A phenylalanine on a helix, accompanied by several tyrosines, gives an aromatic character to the site considered here on the DUF3850 domain-containing protein of Parvicella tangerina. The binder is a nanobody. All structures and binding effects described are predictions, and none has been measured.

Target sequence: MAINKLILISTLVLLYSAYFTQNKSCRIECSSFREGRFVVNRGLENEIIIARSKLYQKDISEEGSELYKIIKVDSCDCYYEMILNSTNNSNSEEKFNEEILVGRIIRIEESYYVMRMSYKSNEDYYLDVEVHRIE

Starting nanobody: QVQLQESGGGLVQPGGSLRLSCAASGSVNSIAAMGWYRQVPGKERELVATINHLDRLTFADSARGRFTISRGNAKNTVYLQMNNLKPEDTAVYYCWSRDVGLGSRETWGQGTQVTVSS

In silico complex, binder last:
């Protein structure tokens, strides 16, 4: 009777471990970029400072700031879905606040990573940006 | 980088029509919206009309019903058809675009003058 409970528990642990192993396959490991401070176009007129936390990403530029809520991240921390939570940019007349913004880290270089930004509704329109850590 | 080139401005009589064109060049795959703003000297630049990557349109109240915005055959061209023009439509009209993604990535053309006078 005690042996049957031990076999069941061991089987569940083995199945659980195999499930996690089979479901975790990463071509690129992006976990070091999950949180922190980053910059796009450092020193240029269109410089953007990015502050990324577990639940939010704030983008700060000369024009103002936009706060995104991170609503999905894949198991490799390489794919993000975000929605616009608030903005203080007076130029924002478009209705992009209903769009899901997608960020894909598509390449990691020695001193920066490349993120492909698109809207989930139509990924044929995209921008690739070089993102550098500030630390 | 995106560059915008306007054309089609000019002088028209009240009640007349004018068609503005804007062509984008450079990294056009990143353009999520295009459109038109206008500015009267001494005033802030104001929205006229936009079209986004899903062909959704936005109009200022002053343009609604009189102006039409459309995309060309390529994703990088936008037209503003202005009908029943009034003297208060006199302004410099700027082509505008917004990129997908981070921050407020906007690009502006140099502007084209539209003058509505008798």

Residues are numbered sequentially along each chain, without an antibody numbering scheme. The phenylalanine is target F96, and in the starting model it meets binder A32 and A33 of CDR1, H53 of CDR2 and R98 of CDR3. Binder N29 and S30 pair their backbones with that of target Y126, while binder V100 lies against target M117, S118, Y119 and Y125. Each mutant is made from, and compared with, the best design so far, called the template.

## Mutant 1: T50S/R56Y

The CDR2 pair T50S/R56Y ranks worse than the starting design. Binder T50 has no consistent contact with the target, R56 only grazes target E99, and the mutant cannot be placed with confidence. Losing a methyl group might disturb the loop's support, or losing a positive charge might matter near an acidic surface, but these effects cannot be separated here.

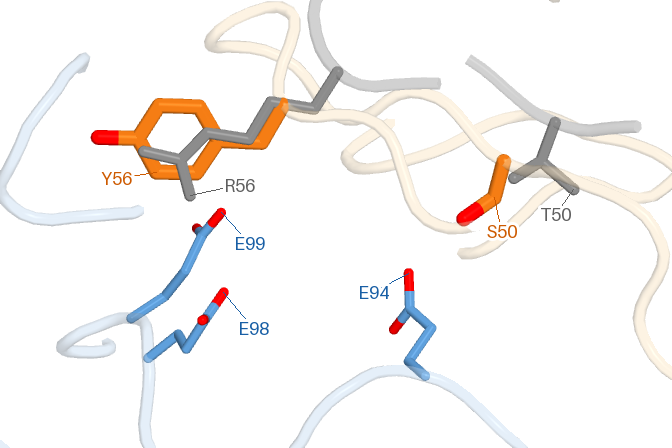
T50S/R56Y with target E94, E98 and E99, showing old side chains in gray, new ones in orange and target residues in blue. Only one of the repeated predictions is pictured each time, with dashes for its possible hydrogen bonds; the discussion ignores those that don't recur across predictions.

## Mutant 2: N52I

With N52I in CDR2, predicted affinity decreases sharply. The asparagine only brushes target F96, and the isoleucine version has no reliable binding geometry. So light a contact does not explain the loss, which may instead reflect a role for asparagine in shaping the loop.

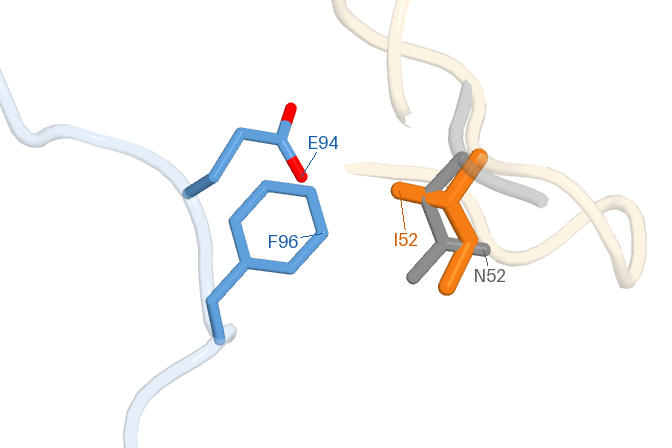
N52I laid onto the template's pose, with target E94 and F96.

## Mutant 3: V100I/G103F

V100I/G103F enlarges two CDR3 residues and comes out behind in the prediction. Binder V100 already rests on the target strand around Y119, whereas G103 only skims target I48, D59 and E66. The mutant's placement is uncertain, so neither substitution can be singled out.

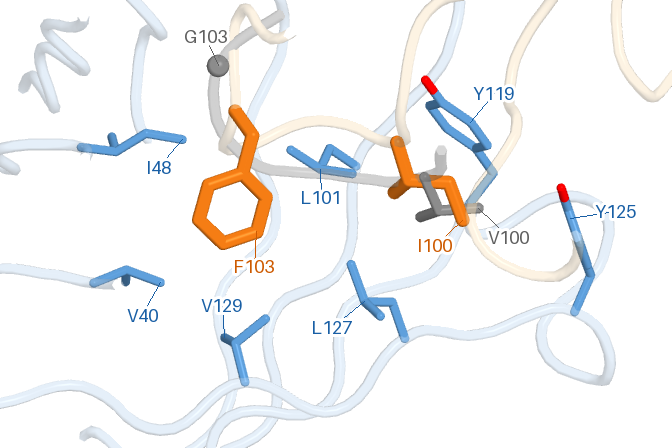
V100I/G103F among target residues including I48, L101, Y119 and Y125.

## Mutant 4: N29S

N29S in CDR1 leaves predicted affinity about the same. Serine keeps the hydrogen bond to target Y126, which runs from backbone to backbone and so need not depend on the side chain. The starting design remains the template.

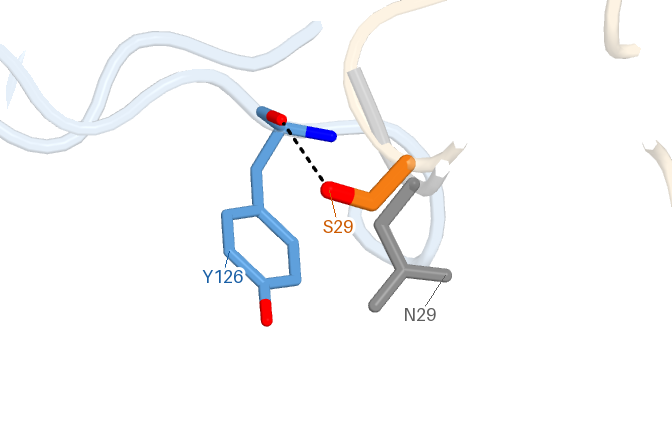
N29S beside target Y126.

## Mutant 5: H53D/R56K

The modelled interaction gets much weaker with H53D/R56K in CDR2. Binder H53 nestles against target F96, Y119 and Y125 and hydrogen-bonds to S121, while R56 is peripheral. No dependable pose emerges for the mutant. Trading a ring for a carboxylate among aromatic residues is the likelier cause, since lysine preserves the charge at 56, but the pair does not prove it.

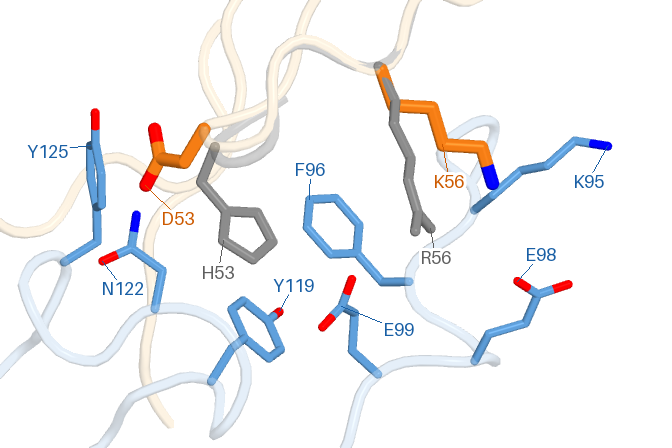
H53D/R56K overlaid on the template's pose, with target residues including F96, E99, Y119 and Y125.

## Mutant 6: S30E/A32D

S30E/A32D brings two acids into CDR1 and ranks far worse. In the template, binder S30 bonds to the backbone of target Y126 and touches L127, and binder A32 fits against target F96 and Y119. The mutant has no convincing placement. Burying charge against these largely nonpolar side chains would be costly, which could account for the loss at either position.

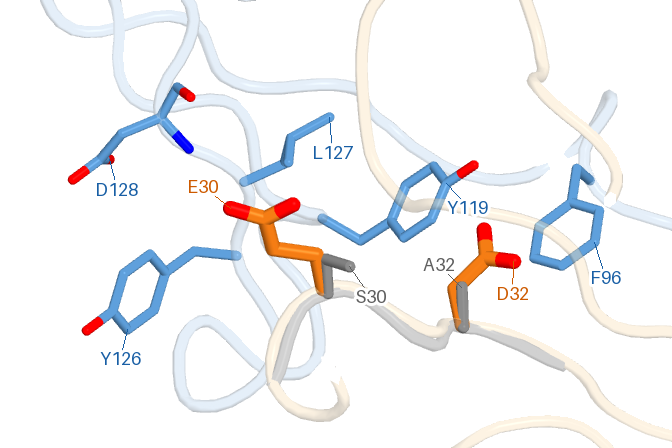
S30E/A32D laid onto the template's pose, with target F96, Y119, Y126, L127 and D128.

## Mutant 7: L54F

Predicted affinity is lower with L54F in CDR2. The leucine leans on target S121, and the model cannot settle on a complex once it is replaced. A large, rigid ring may fit poorly beside this small polar residue.

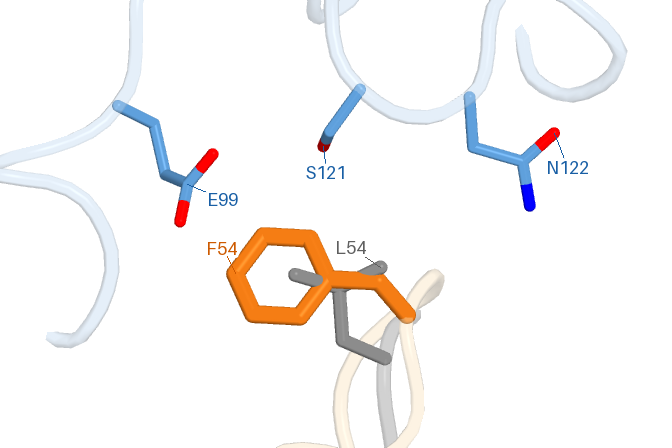
L54F with target E99, S121 and N122.

## Mutant 8: V100I/G101Y

The CDR3 pair V100I/G101Y ranks about level with the template. Binder I100 keeps most of valine's partners, exchanging target M117 for Y126. Where glycine made only glancing contact, binder Y101 hydrogen-bonds to target Q57, D59 and, through its backbone, Y68, and also presses against target L101 and M117.

Elsewhere, binder R98 gains a salt bridge to target E94, but binder A32 loses target F96 and binder H53 loses its bond to target S121. Gains and losses appear to cancel, and neither substitution is kept.

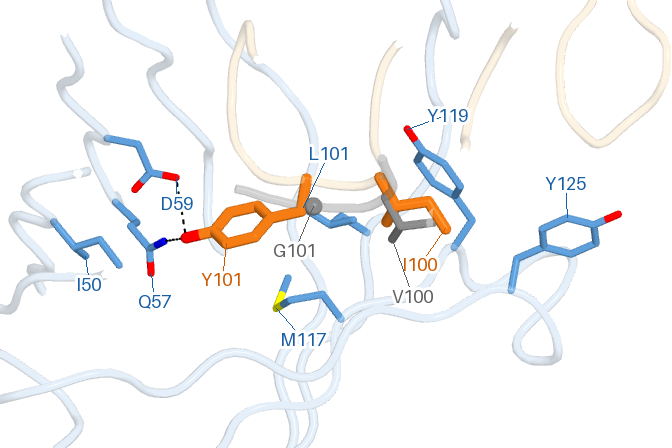
V100I/G101Y among target residues including Q57, D59, M117 and Y119.

## Mutant 9: I31M

I31M in CDR1 ranks better. Both side chains only graze target Y125, so direct contact does not explain the gain. Binder H53, however, acquires a hydrogen bond to target E99, suggesting that the unbranched methionine lets the neighbouring loops settle differently. I31M is carried forward in the new template.

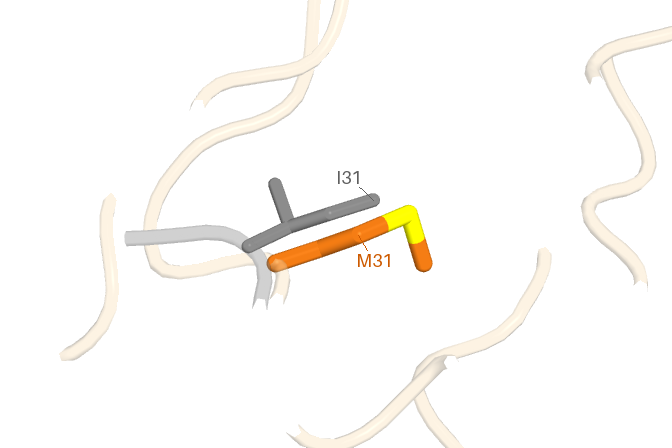
I31M, with no target residue near enough to be drawn.

## Mutant 10: R56Y

On its own, R56Y in CDR2 comes out far behind in the prediction. Binder R56 has no lasting target contact in this template, and the mutant cannot be positioned reliably, so the contacts offer no explanation. Arginine may support the loop or complement the target's negative charge from a distance.

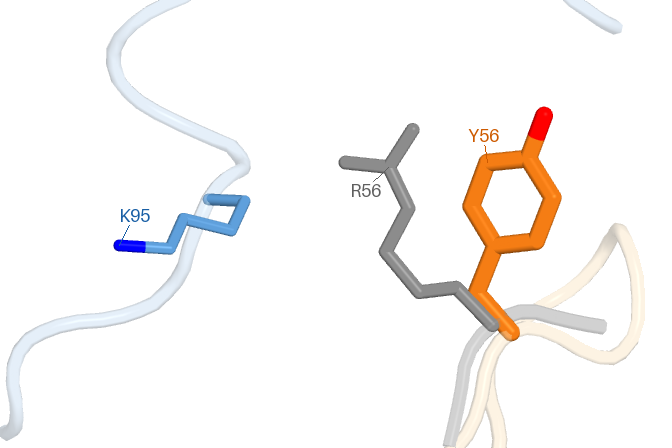
R56Y overlaid on the template's pose, with target K95.

## Mutant 11: G101R

Predicted affinity is much lower with G101R in CDR3. In this template, the glycine backbone hydrogen-bonds to target Y119. Arginine instead forms a salt bridge with target E66, but the pose shifts: binder A32 and A33 come away from target F96, and A32 also leaves target Y119. The new charge pair apparently cannot repay the lost packing on these rings.

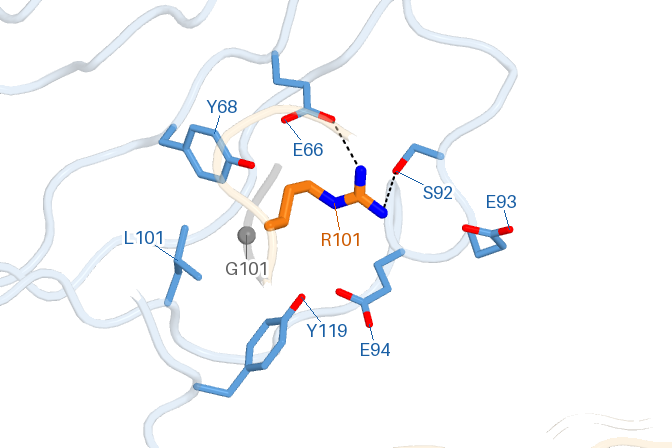
G101R with target residues including E66, Y68, E94 and Y119.

## Mutant 12: L54N

The modelled interaction is essentially unchanged by L54N in CDR2. Packing against target S121 gives way to a hydrogen bond with it, and binder H53 gains contact with target N122. Read alongside L54F, this suggests that size matters more than polarity here. The template keeps leucine.

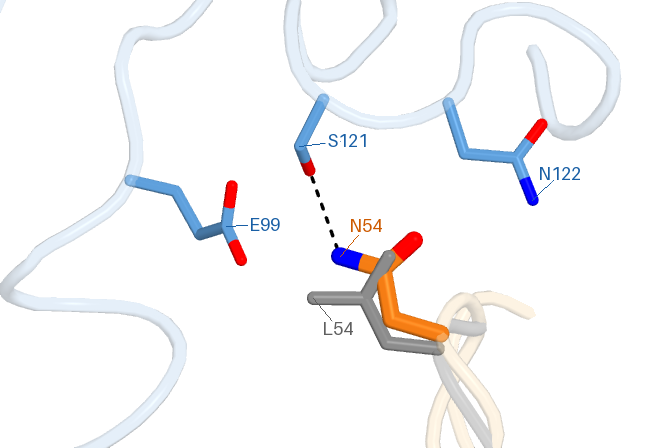
L54N with target E99, S121 and N122.

## Mutant 13: G101N

G101N in CDR3 ranks far worse. Glycine offers its backbone bond to target Y119, whereas asparagine yields no trustworthy complex. Together with G101R, this suggests that the present loop arrangement depends on glycine. Side chains are not excluded outright, since tyrosine was tolerated alongside V100I in the earlier template, perhaps because its own contacts compensated.

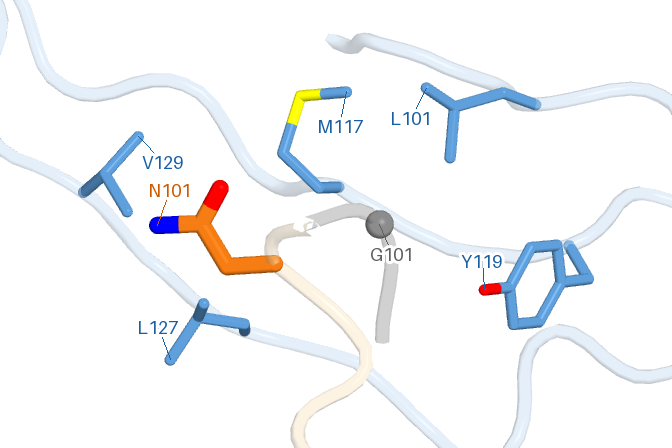
G101N laid onto the template's pose, with target L101, M117, Y119, L127 and V129.

## Mutant 14: G103L/S104G

With G103L/S104G in CDR3, predicted affinity increases. Binder G103 hardly reached target E66, but L103 spreads across target I48, D59, I60, S61, S65, E66 and N89, with backbone hydrogen bonds to E66 and N89. Binder position 104 gives up its hydrogen bond to target E63 and its contact with N91, while binder K75 and E106 gain target D124 and N91, respectively.

Leucine plausibly fills unused surface while glycine frees the backbone to turn, although neither is tested alone. Both substitutions join the template.

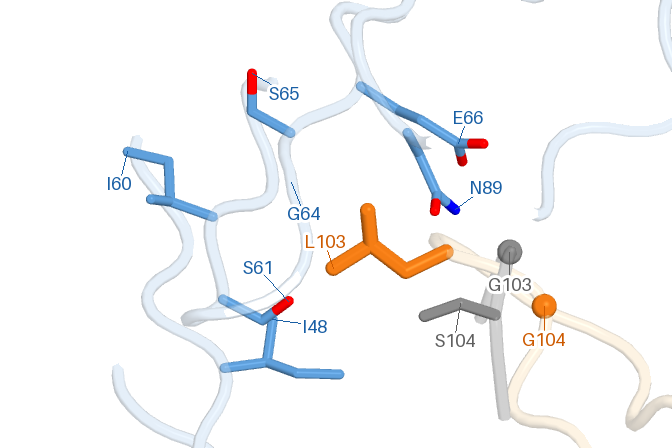
G103L/S104G with target residues including I48, I60, S61, E66 and N89.

## Mutant 15: M31I

The CDR1 reversion M31I makes the modelled interaction weaker. Either residue again only brushes target Y125, but binder H53 loses its hydrogen bond and packing with target E99. This mirrors mutant 9 and supports an indirect role for methionine, which stays.

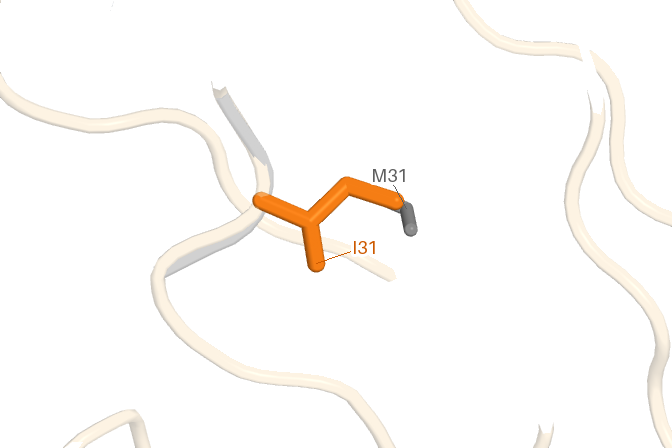
M31I, with no target residue close enough to show.

## Mutant 16: N29S

Made on the current template, N29S in CDR1 comes out far behind in the prediction. Binder N29 now rests against target Y126 as well as bonding to its backbone, and the serine version has no well-defined pose. That added packing may be why a substitution that was neutral in mutant 4 now matters. Tolerance in one template need not carry over to another.

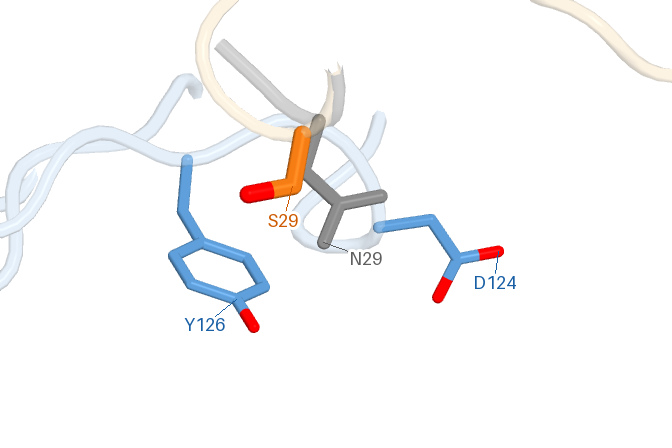
N29S overlaid on the template's pose, with target D124 and Y126.

## Mutant 17: L102S

The modelled interaction gets stronger with L102S in CDR3. In this template, leucine makes only faint contact with target I48, D59 and Y68. Serine hydrogen-bonds to target D59 and E66 and fits against D59 and Y68, so a small hydroxyl seems to suit this acidic spot better than a hydrocarbon. Binder L103 loses target S61 and its backbone bond to N89, and binder E106 loses target N91, but the exchange is favorable overall. L102S enters the template.

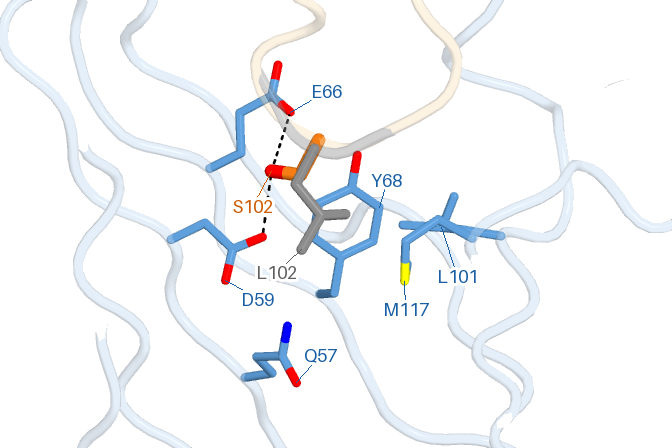
L102S with target residues including Q57, D59, E66 and Y68.

## Mutant 18: A33Q

Predicted affinity decreases with A33Q in CDR1. Alanine sits against target F96, whereas glutamine only skims target K95. Binder A32 and R98 also lose F96, and binder L103 loses target I60, against a new hydrogen bond from binder R71 to target Y125. The longer side chain probably spoils the close fit around the ring, and alanine is retained.

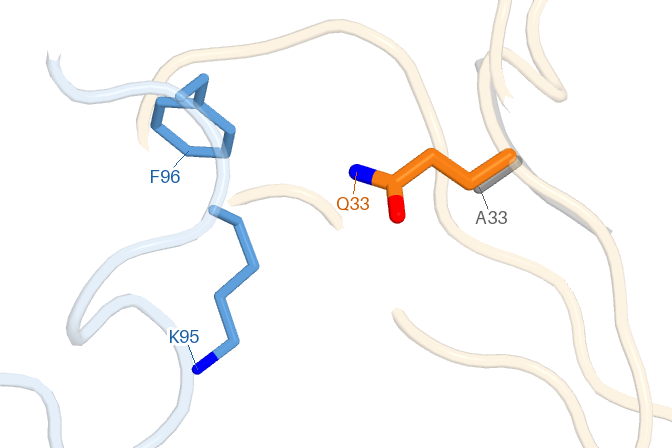
A33Q with target K95 and F96.

## The resulting design

The best design overall is mutant 17, which carries I31M/L102S/G103L/S104G. It ranks far better than the starting nanobody, and its interface is predicted with confidence.

Final sequence: QVQLQESGGGLVQPGGSLRLSCAASGSVNSMAAMGWYRQVPGKERELVATINHLDRLTFADSARGRFTISRGNAKNTVYLQMNNLKPEDTAVYYCWSRDVGSLGRETWGQGTQVTVSS

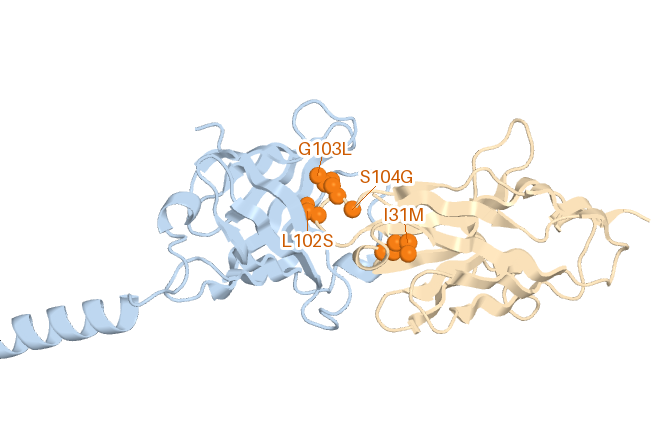
The whole final complex, with the target in pale blue, the binder in pale orange and the side chains of I31M/L102S/G103L/S104G as orange spheres.

## What this target wants from a binder

The predictions favor a close fit around target F96, Y119 and Y125. The binder supplies it with small alanines at 32 and 33, valine at 100, arginine at 98, and a histidine at 53 that both meets the rings and hydrogen-bonds to target E99 and S121. Methionine at binder position 31 appears to assist that histidine indirectly. Binder N29 and S30 hold the backbone of target Y126, with asparagine the safer choice at 29.

Along CDR3, the predictions favor glycine at 101, a small hydrogen-bond donor at 102 facing target D59 and E66, and leucine at 103 paired with glycine at 104. In CDR2, position 54 accepts either leucine or asparagine.

They disfavor a longer side chain at binder position 33, a bulky ring at 54, and arginine or asparagine at 101. Acids facing the aromatic patch also fare poorly, though that evidence comes only from paired substitutions. Binder N52 and R56 are best left in place despite their scant contact with the target, and a new polar contact is unlikely to raise predicted affinity if it costs the packing around target F96.